# Side-chain changes in a minibinder against a Hymenobacter AraC family regulator

The site on this AraC family transcriptional regulator from Hymenobacter posed a mixed chemical problem. Leucine, valine and aromatic side chains lay along its helices among arginines, glutamates and glutamines, so a binder had to cover nonpolar surface while accommodating the charged and polar groups beside it. All structures and binding effects described here were computed, not measured.

Target sequence: MSSYYQQELHRLRAIVFPHAHRRQQVLQARQFIEAHYAEPIGLPDVAAAAGCSRFHFLRLFRQYYGRTPHQYLTTVRLREARRLLLAGASATEACFAVGFDSVSSFTALFRQQMGCPPRTFAVRAGQKSNFGEAPRPEAADSCAQNASL

Starting binder, a 66-residue minibinder with two helices: SEVLREELAILVRGLIAAYRVRDSFMRNAAPKSSPEEVRDFLRSFRDLAEEIERQIDEVIKELAAQ

Each mutant was built from and compared with the reference, the best design up to that point. Changes always refer to binder residues, and they were carried forward only where stated.

## The second helix and the far end of the first

The Gln55→Tyr, Glu62→Ser, Gln66→Trp mutant looked like a worse binder than the reference in the prediction. In the second helix, Gln55 had hydrogen bonded to target Arg23 and Glu62 to target Tyr65, while terminal Gln66 had bonded to the backbone of target Tyr64. All these bonds disappeared, as did the salt bridge from binder Glu58 to target Arg23. Tyr55 lay against target Phe17 and Ala20, and Trp66 against target Tyr65 and Tyr72. The aromatic packing apparently did not repay the polar losses, although no single change could be blamed.

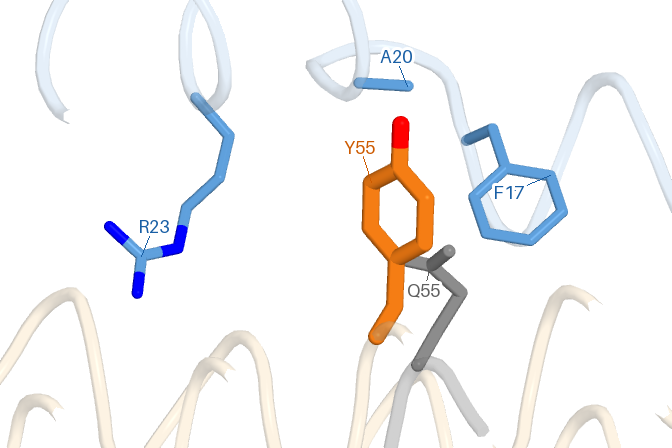
Gln55→Tyr beside target Phe17, Ala20 and Arg23, with the old side chain in gray, the new one in orange and target residues in blue. In every panel, a dashed line is a polar contact in that particular model; a bond that most other predictions lack is treated as absent in the text.

Predicted binding of the Ser24→Arg, Ser44→Ala, Ala49→Lys mutant paralleled that of the reference. Position 24, late in the first helix, traded a hydrogen bond to target Tyr5 for a salt bridge with target Glu8. Ala44 gave up the serine's bond to target Gln6, and position 49 made no lasting contact with either side chain. The gains and losses may have cancelled, or may all have been small.

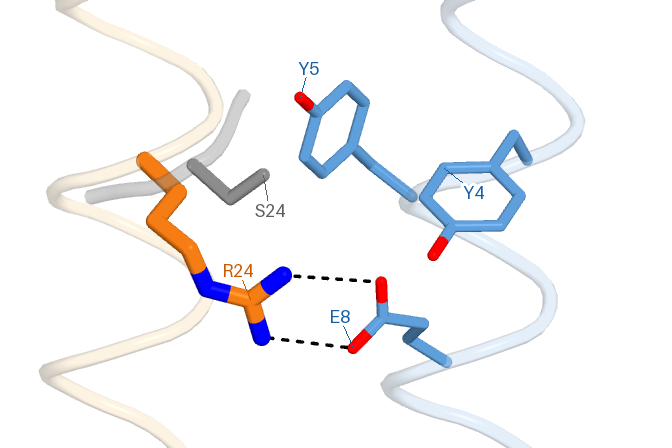
Ser24→Arg with target Tyr4, Tyr5 and Glu8.

The binder bearing Ala65→Arg was predicted to outperform the reference and replaced it. Alanine, at the end of the second helix, had made no stable contact. Arginine formed a salt bridge with target Glu34 and lay along target Arg30, despite their like charges, and binder Glu62 gained packing against target Leu27. A long, basic side chain plausibly helped by extending the interface to surface that alanine could not reach.

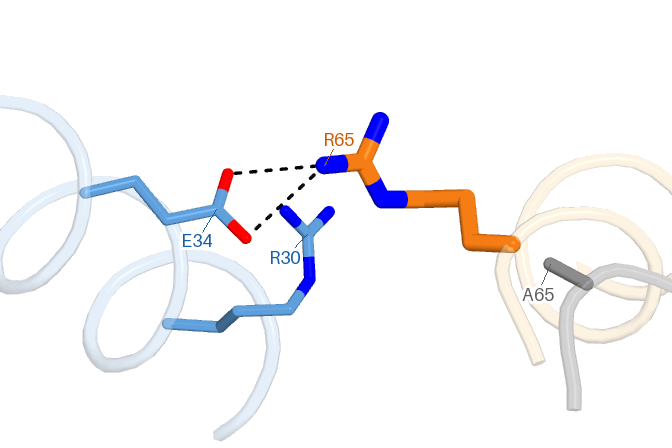
Ala65→Arg with target Arg30 and Glu34.

## The region around target Arg23 and Tyr64

In the model, the Glu7→Gln mutant looked like a far worse binder than the reference. Glu7, in the first helix, had packed against target His19 and Arg23, formed a salt bridge with that arginine and hydrogen bonded to target Tyr64. Glutamine maintained none of this. Binder Gln55 and Glu58 also lost their bonds to target Arg23, and binder Leu4 left target Tyr64. Because glutamine is nearly the same size as glutamate, the negative charge probably held this network together.

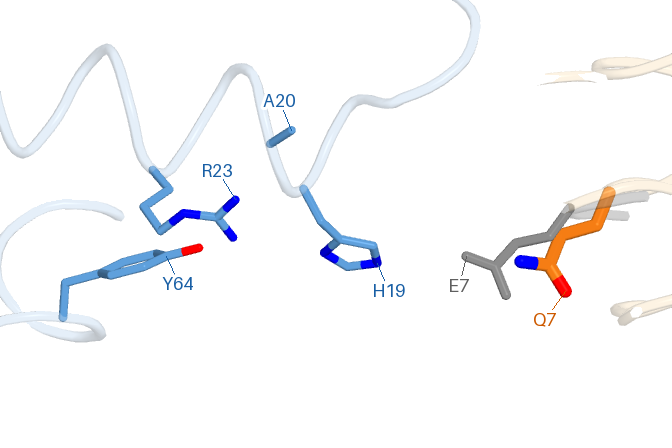
Glu7→Gln with target His19, Ala20, Arg23 and Tyr64.

Computed binding of the Val3→Pro, Ser24→Glu, Gln55→Asn mutant surpassed that of the reference, and all three changes were carried forward. Pro3 packed against target Gln63 and Tyr64 as valine had, from the first turn of a helix, where proline is readily accommodated. Glu24 rested against target Tyr5 instead of hydrogen bonding to it. The shorter Asn55 kept both the contact with target Phe17 and the bond to target Arg23. Such similar contacts did not explain the gain, and none of the changes was tested alone.

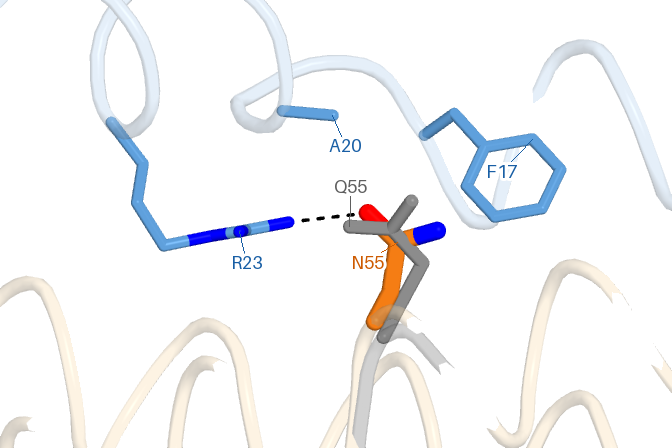
Gln55→Asn with target Phe17, Ala20 and Arg23.

The binder bearing Leu4→Ala underperformed the reference in the calculation. Leucine had reached from the start of the first helix to both target Arg23 and Tyr64, whereas alanine reached only the tyrosine. Binder Glu58 also lost contact with target Leu27. The position seemed to need enough nonpolar length to cover the aliphatic part of the arginine.

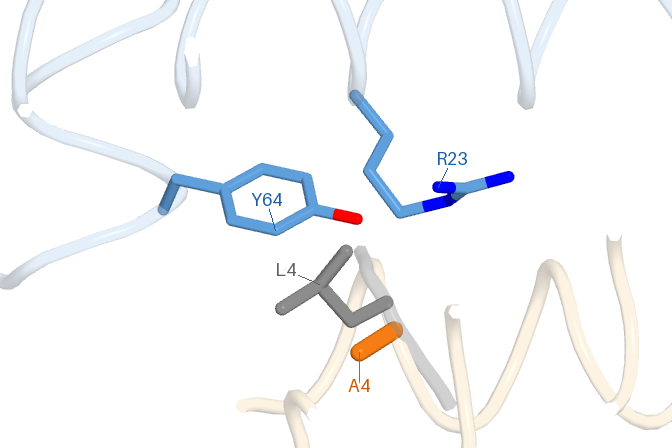
Leu4→Ala with target Arg23 and Tyr64.

## The target's N-terminal helix and the residues just beyond it

The Glu51→Phe mutant was predicted to be neither a better nor a worse binder than the reference. Glu51, midway along the second helix, had formed a salt bridge with target Arg13 and touched target Phe17. Phenylalanine gave up the salt bridge and packed against target Val16 and Phe17, while binder Ser1, Glu24 and Leu48 lost packing contacts. Nonpolar contact appeared to be a roughly even exchange for charge pairing here.

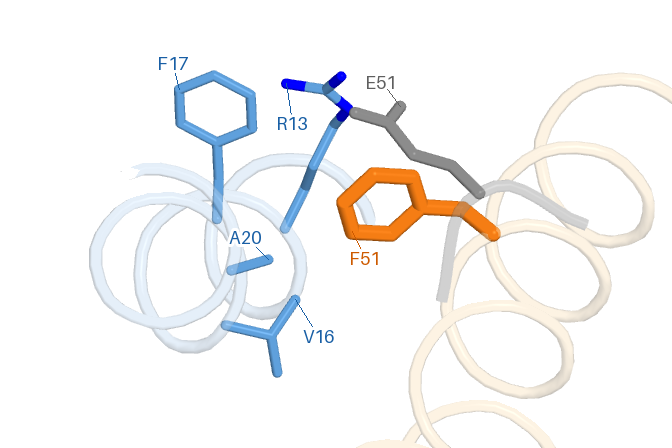
Glu51→Phe with target Arg13, Val16, Phe17 and Ala20.

Modelled binding of the Phe41→Ile, Glu51→Gln, Asn55→Lys mutant fell far below that of the reference. Phe41 had covered target Tyr5 and Leu9, but isoleucine left the leucine and contacted target Ser2, Tyr5 and Gln6. Gln51 reduced the salt bridge with target Arg13 to a hydrogen bond. Lys55 lost the bond to target Arg23 and brought a positive charge to its neighborhood. Packing by binder Ser1, Pro3 and Leu4 also diminished. Both the loss of the ring and the shift in charge were plausible causes, and their effects could not be separated.

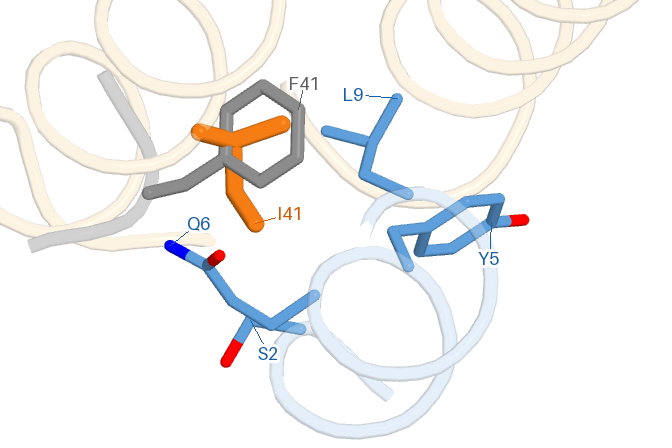
Phe41→Ile with target Ser2, Tyr5, Gln6 and Leu9.

The binder bearing Phe25→Lys was predicted to perform far worse than the reference. The ring, near the end of the first helix, had packed against target Ser2 and Tyr5. Lysine found no steady partner, and binder Glu24 also came away from target Tyr5. Its flexible chain and compact charged tip probably offered the tyrosine too little flat surface.

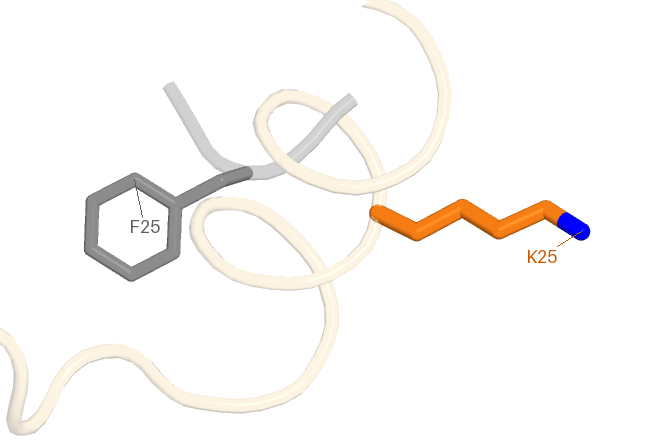
Phe25→Lys, with the old binder superimposed on the new pose and no target residue near enough to be drawn.

The Leu11→Ala, Val21→Ile, Glu24→Tyr mutant looked about as good a binder as the reference in the model. Ala11 only grazed target Val16, where leucine had packed against both Val16 and Phe17 of the target. Ile21 added target Leu12 to the valine's contacts with target Glu8 and Leu9, and Tyr24 stayed against target Tyr5. Packing gained in one part of the first helix may have offset packing lost in another.

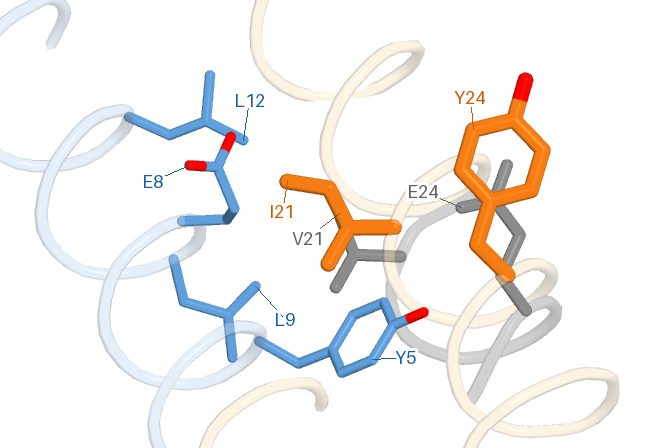
Val21→Ile and Glu24→Tyr with target Tyr5, Glu8, Leu9 and Leu12.

The Ala18→Gln mutant's computed binding matched that of the reference. Alanine, in the first helix, had only brushed target Leu12, and glutamine did little more against target Leu9 and Leu12. The longer polar side chain was accommodated but found no bonding partner beside these leucines.

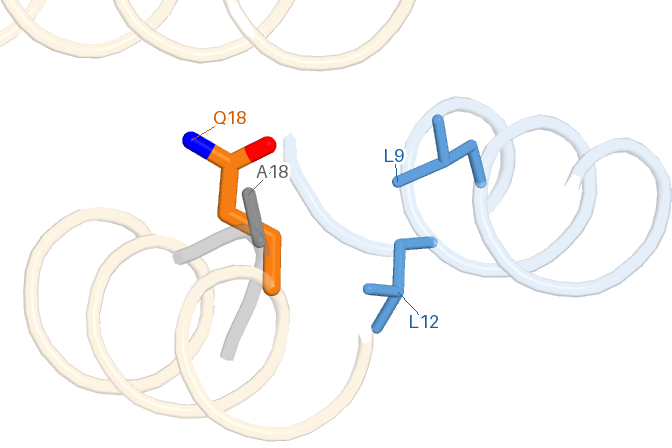
Ala18→Gln with target Leu9 and Leu12.

The binder bearing Gly14→Val outperformed the reference in the prediction and became the new reference. Glycine, in the middle of the first helix, had scarcely reached target Leu12 and Val16. Valine packed against both and against target Ile15. Filling this gap with a branched hydrocarbon probably buried nonpolar surface, enough to outweigh the contacts lost between binder Leu48 and Glu51 and target Phe17, and between binder Glu24 and target Tyr5.

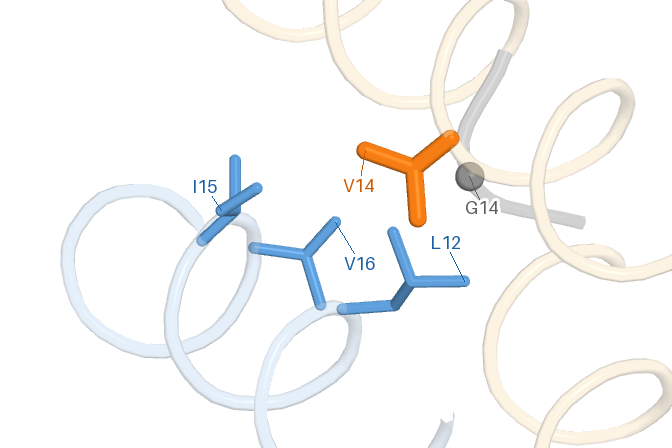
Gly14→Val with target Leu12, Ile15 and Val16.

The Phe25→Arg mutant looked neither better nor worse than the reference in predicted binding. Arginine remained against target Tyr5, as phenylalanine had, although binder Ala29 lost contact with that ring and binder Glu58 lost a hydrogen bond to target Gln24. The contrast with lysine suggested that a planar guanidinium group could stand in for an aromatic ring, and that positive charge alone was not the obstacle. The comparison was imperfect because lysine had been tested before Val14 was present.

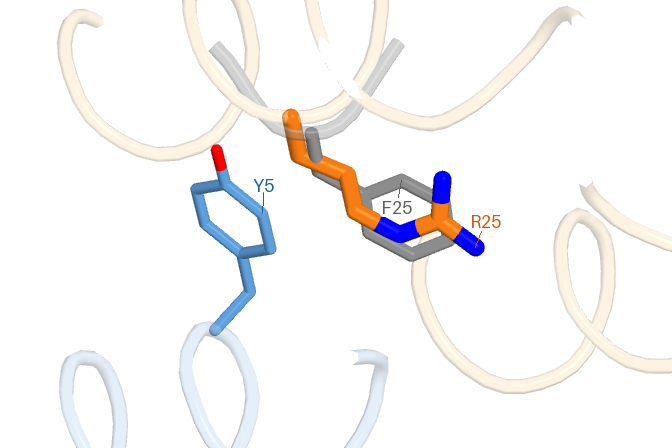
Phe25→Arg with target Tyr5.

## Both ends of the interface

The Leu4→Glu, Asp40→Ile, Glu62→Pro mutant's modelled binding was weaker than that of the reference. Like alanine earlier, Glu4 kept target Tyr64 but lost target Arg23. Position 40 remained marginal to target Gln6. Glu62 had packed against target Leu27, paired with target Arg30 and hydrogen bonded to target Tyr65, and proline did none of these things. It may also have distorted the second helix, since binder Arg65 no longer lay along target Arg30. Positions 4 and 62 were both likely contributors.

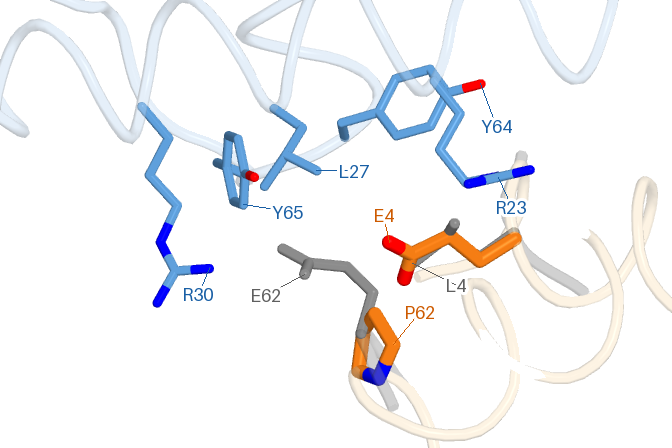
Leu4→Glu and Glu62→Pro with target Arg23, Leu27, Arg30, Tyr64 and Tyr65.

The binder bearing Ala18→Ser, Glu24→Ile and Phe45→Trp was predicted to perform like the reference. Ser18 stayed at the fringe of target Leu12, and Ile24 made fuller contact with target Tyr5. In the second helix, Trp45 covered target Leu9 as phenylalanine had, and binder Leu48 gained contact with target Leu12. The larger ring seemed to fit, but the added packing brought no evident benefit.

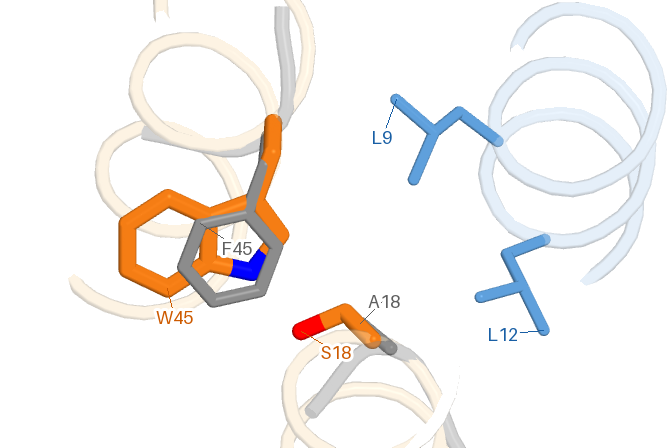
Phe45→Trp and Ala18→Ser with target Leu9 and Leu12.

The Leu4→Met, Val21→Ser, Ser44→Thr mutant looked equivalent to the reference in the calculation. Methionine preserved the leucine's contacts with target Arg23 and Tyr64, consistent with a need for a long nonpolar side chain. Ser21 loosened the packing against target Glu8 and Leu9. Thr44 kept the hydrogen bond to target Gln6 and added packing against that residue and target Leu9, possibly in compensation. Binder Glu62 lost its bond to target Tyr65 without an apparent net cost.

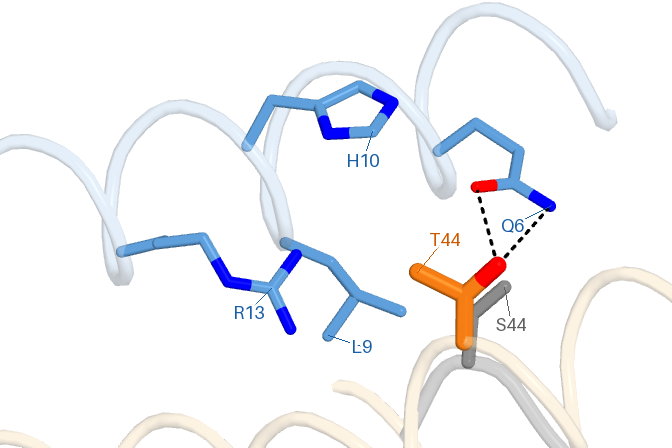
Ser44→Thr with target Gln6, Leu9, His10 and Arg13.

Predicted binding of the Val59→Glu mutant was far poorer than that of the reference. Valine, in the second helix, had packed against target Arg23, and glutamate kept that contact and added a salt bridge. However, binder Glu7 lost its bond to the backbone of target Ala20 and formed new ones with target His19, Arg22 and Tyr64, while binder Leu4 left target Arg23 and binder Ser1 left target Tyr64. Another carboxylate near binder Glu7 and Glu58 may have crowded like charges and been costly to remove from water. Here, more polar bonds did not mean better predicted binding.

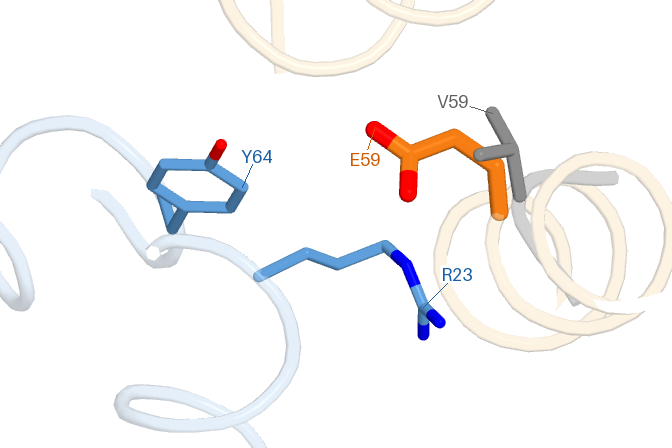
Val59→Glu with target Arg23 and Tyr64.

The binder bearing Glu24→Asp performed like the reference in the model. Glutamate had only skimmed target Tyr5, whereas aspartate packed against it and formed a hydrogen bond. Together with the varied side chains already tried at position 24, this suggested an exposed edge where such bonds added little.

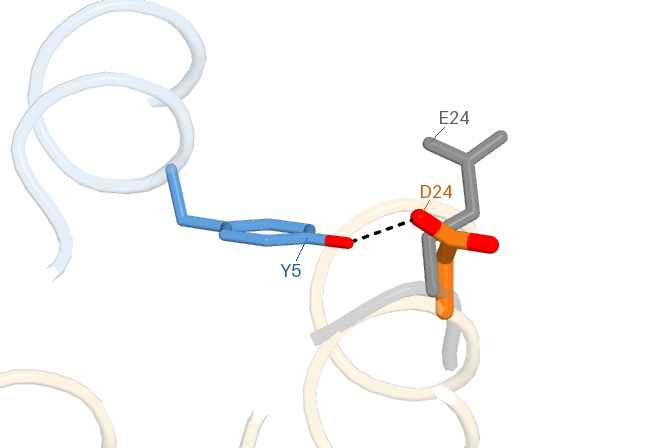
Glu24→Asp with target Tyr5.

The Arg65→Lys mutant was predicted to bind neither better nor worse than the reference. Lysine remained near the like charge of target Arg30 but lost the packing against it and the salt bridge with target Glu34. Hydrogen bonds from binder Glu58 to target Gln24 and from binder Glu62 to target Tyr65 also disappeared. The salt bridge therefore seemed dispensable, and the contacts did not fully explain the earlier gain over alanine.

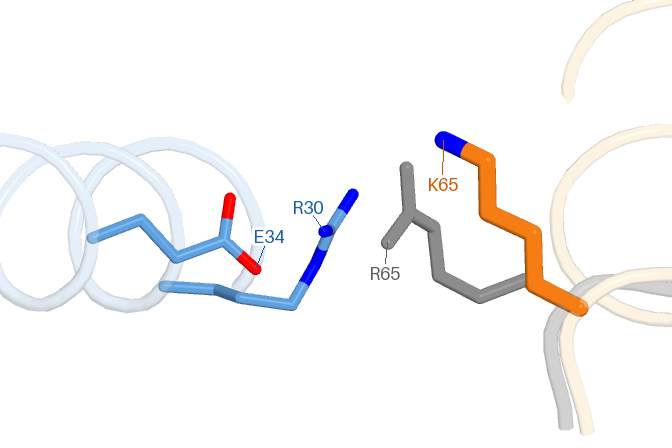
Arg65→Lys with target Arg30 and Glu34.

## The interface as a whole

The best design carried Val3→Pro, Gly14→Val, Ser24→Glu, Gln55→Asn and Ala65→Arg. It was predicted to bind far better than the starting design, with a confidently modelled interface.

Final sequence: SEPLREELAILVRVLIAAYRVRDEFMRNAAPKSSPEEVRDFLRSFRDLAEEIERNIDEVIKELARQ

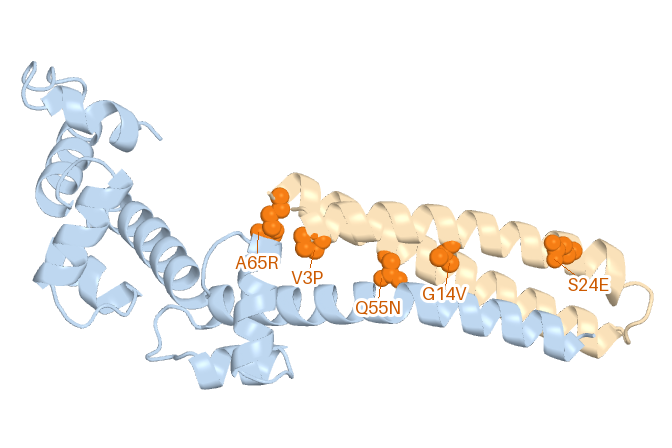
The final complex, with the target in pale blue, the binder in pale orange and side chains that differ from the start as orange spheres.

The predictions favored a specific arrangement around target Arg23: a carboxylate at binder position 7, a long nonpolar residue such as leucine or methionine at 4, and valine rather than another acid at 59. The best design also bonded to this arginine through Asn55 and Glu58. Further along, Glu62 engaged target Leu27, Arg30 and Tyr65, and arginine or lysine appeared to suit position 65.

Along the target's N-terminal helix, the predictions favored valine over glycine at binder position 14, against target Leu12, Ile15 and Val16, and a planar side chain at 25, against target Tyr5. Aromatic residues at 41 and 45 covered target Leu9, although their individual contributions were not established. Binder positions 18, 24, 44 and 51 appeared to tolerate alternatives.

The changes to avoid, on this computed evidence, were neutralizing Glu7, shortening Leu4 to alanine, and placing lysine at 25 or glutamate at 59. Combinations that removed the bond from position 55 to target Arg23, or replaced Glu62, were also disfavored.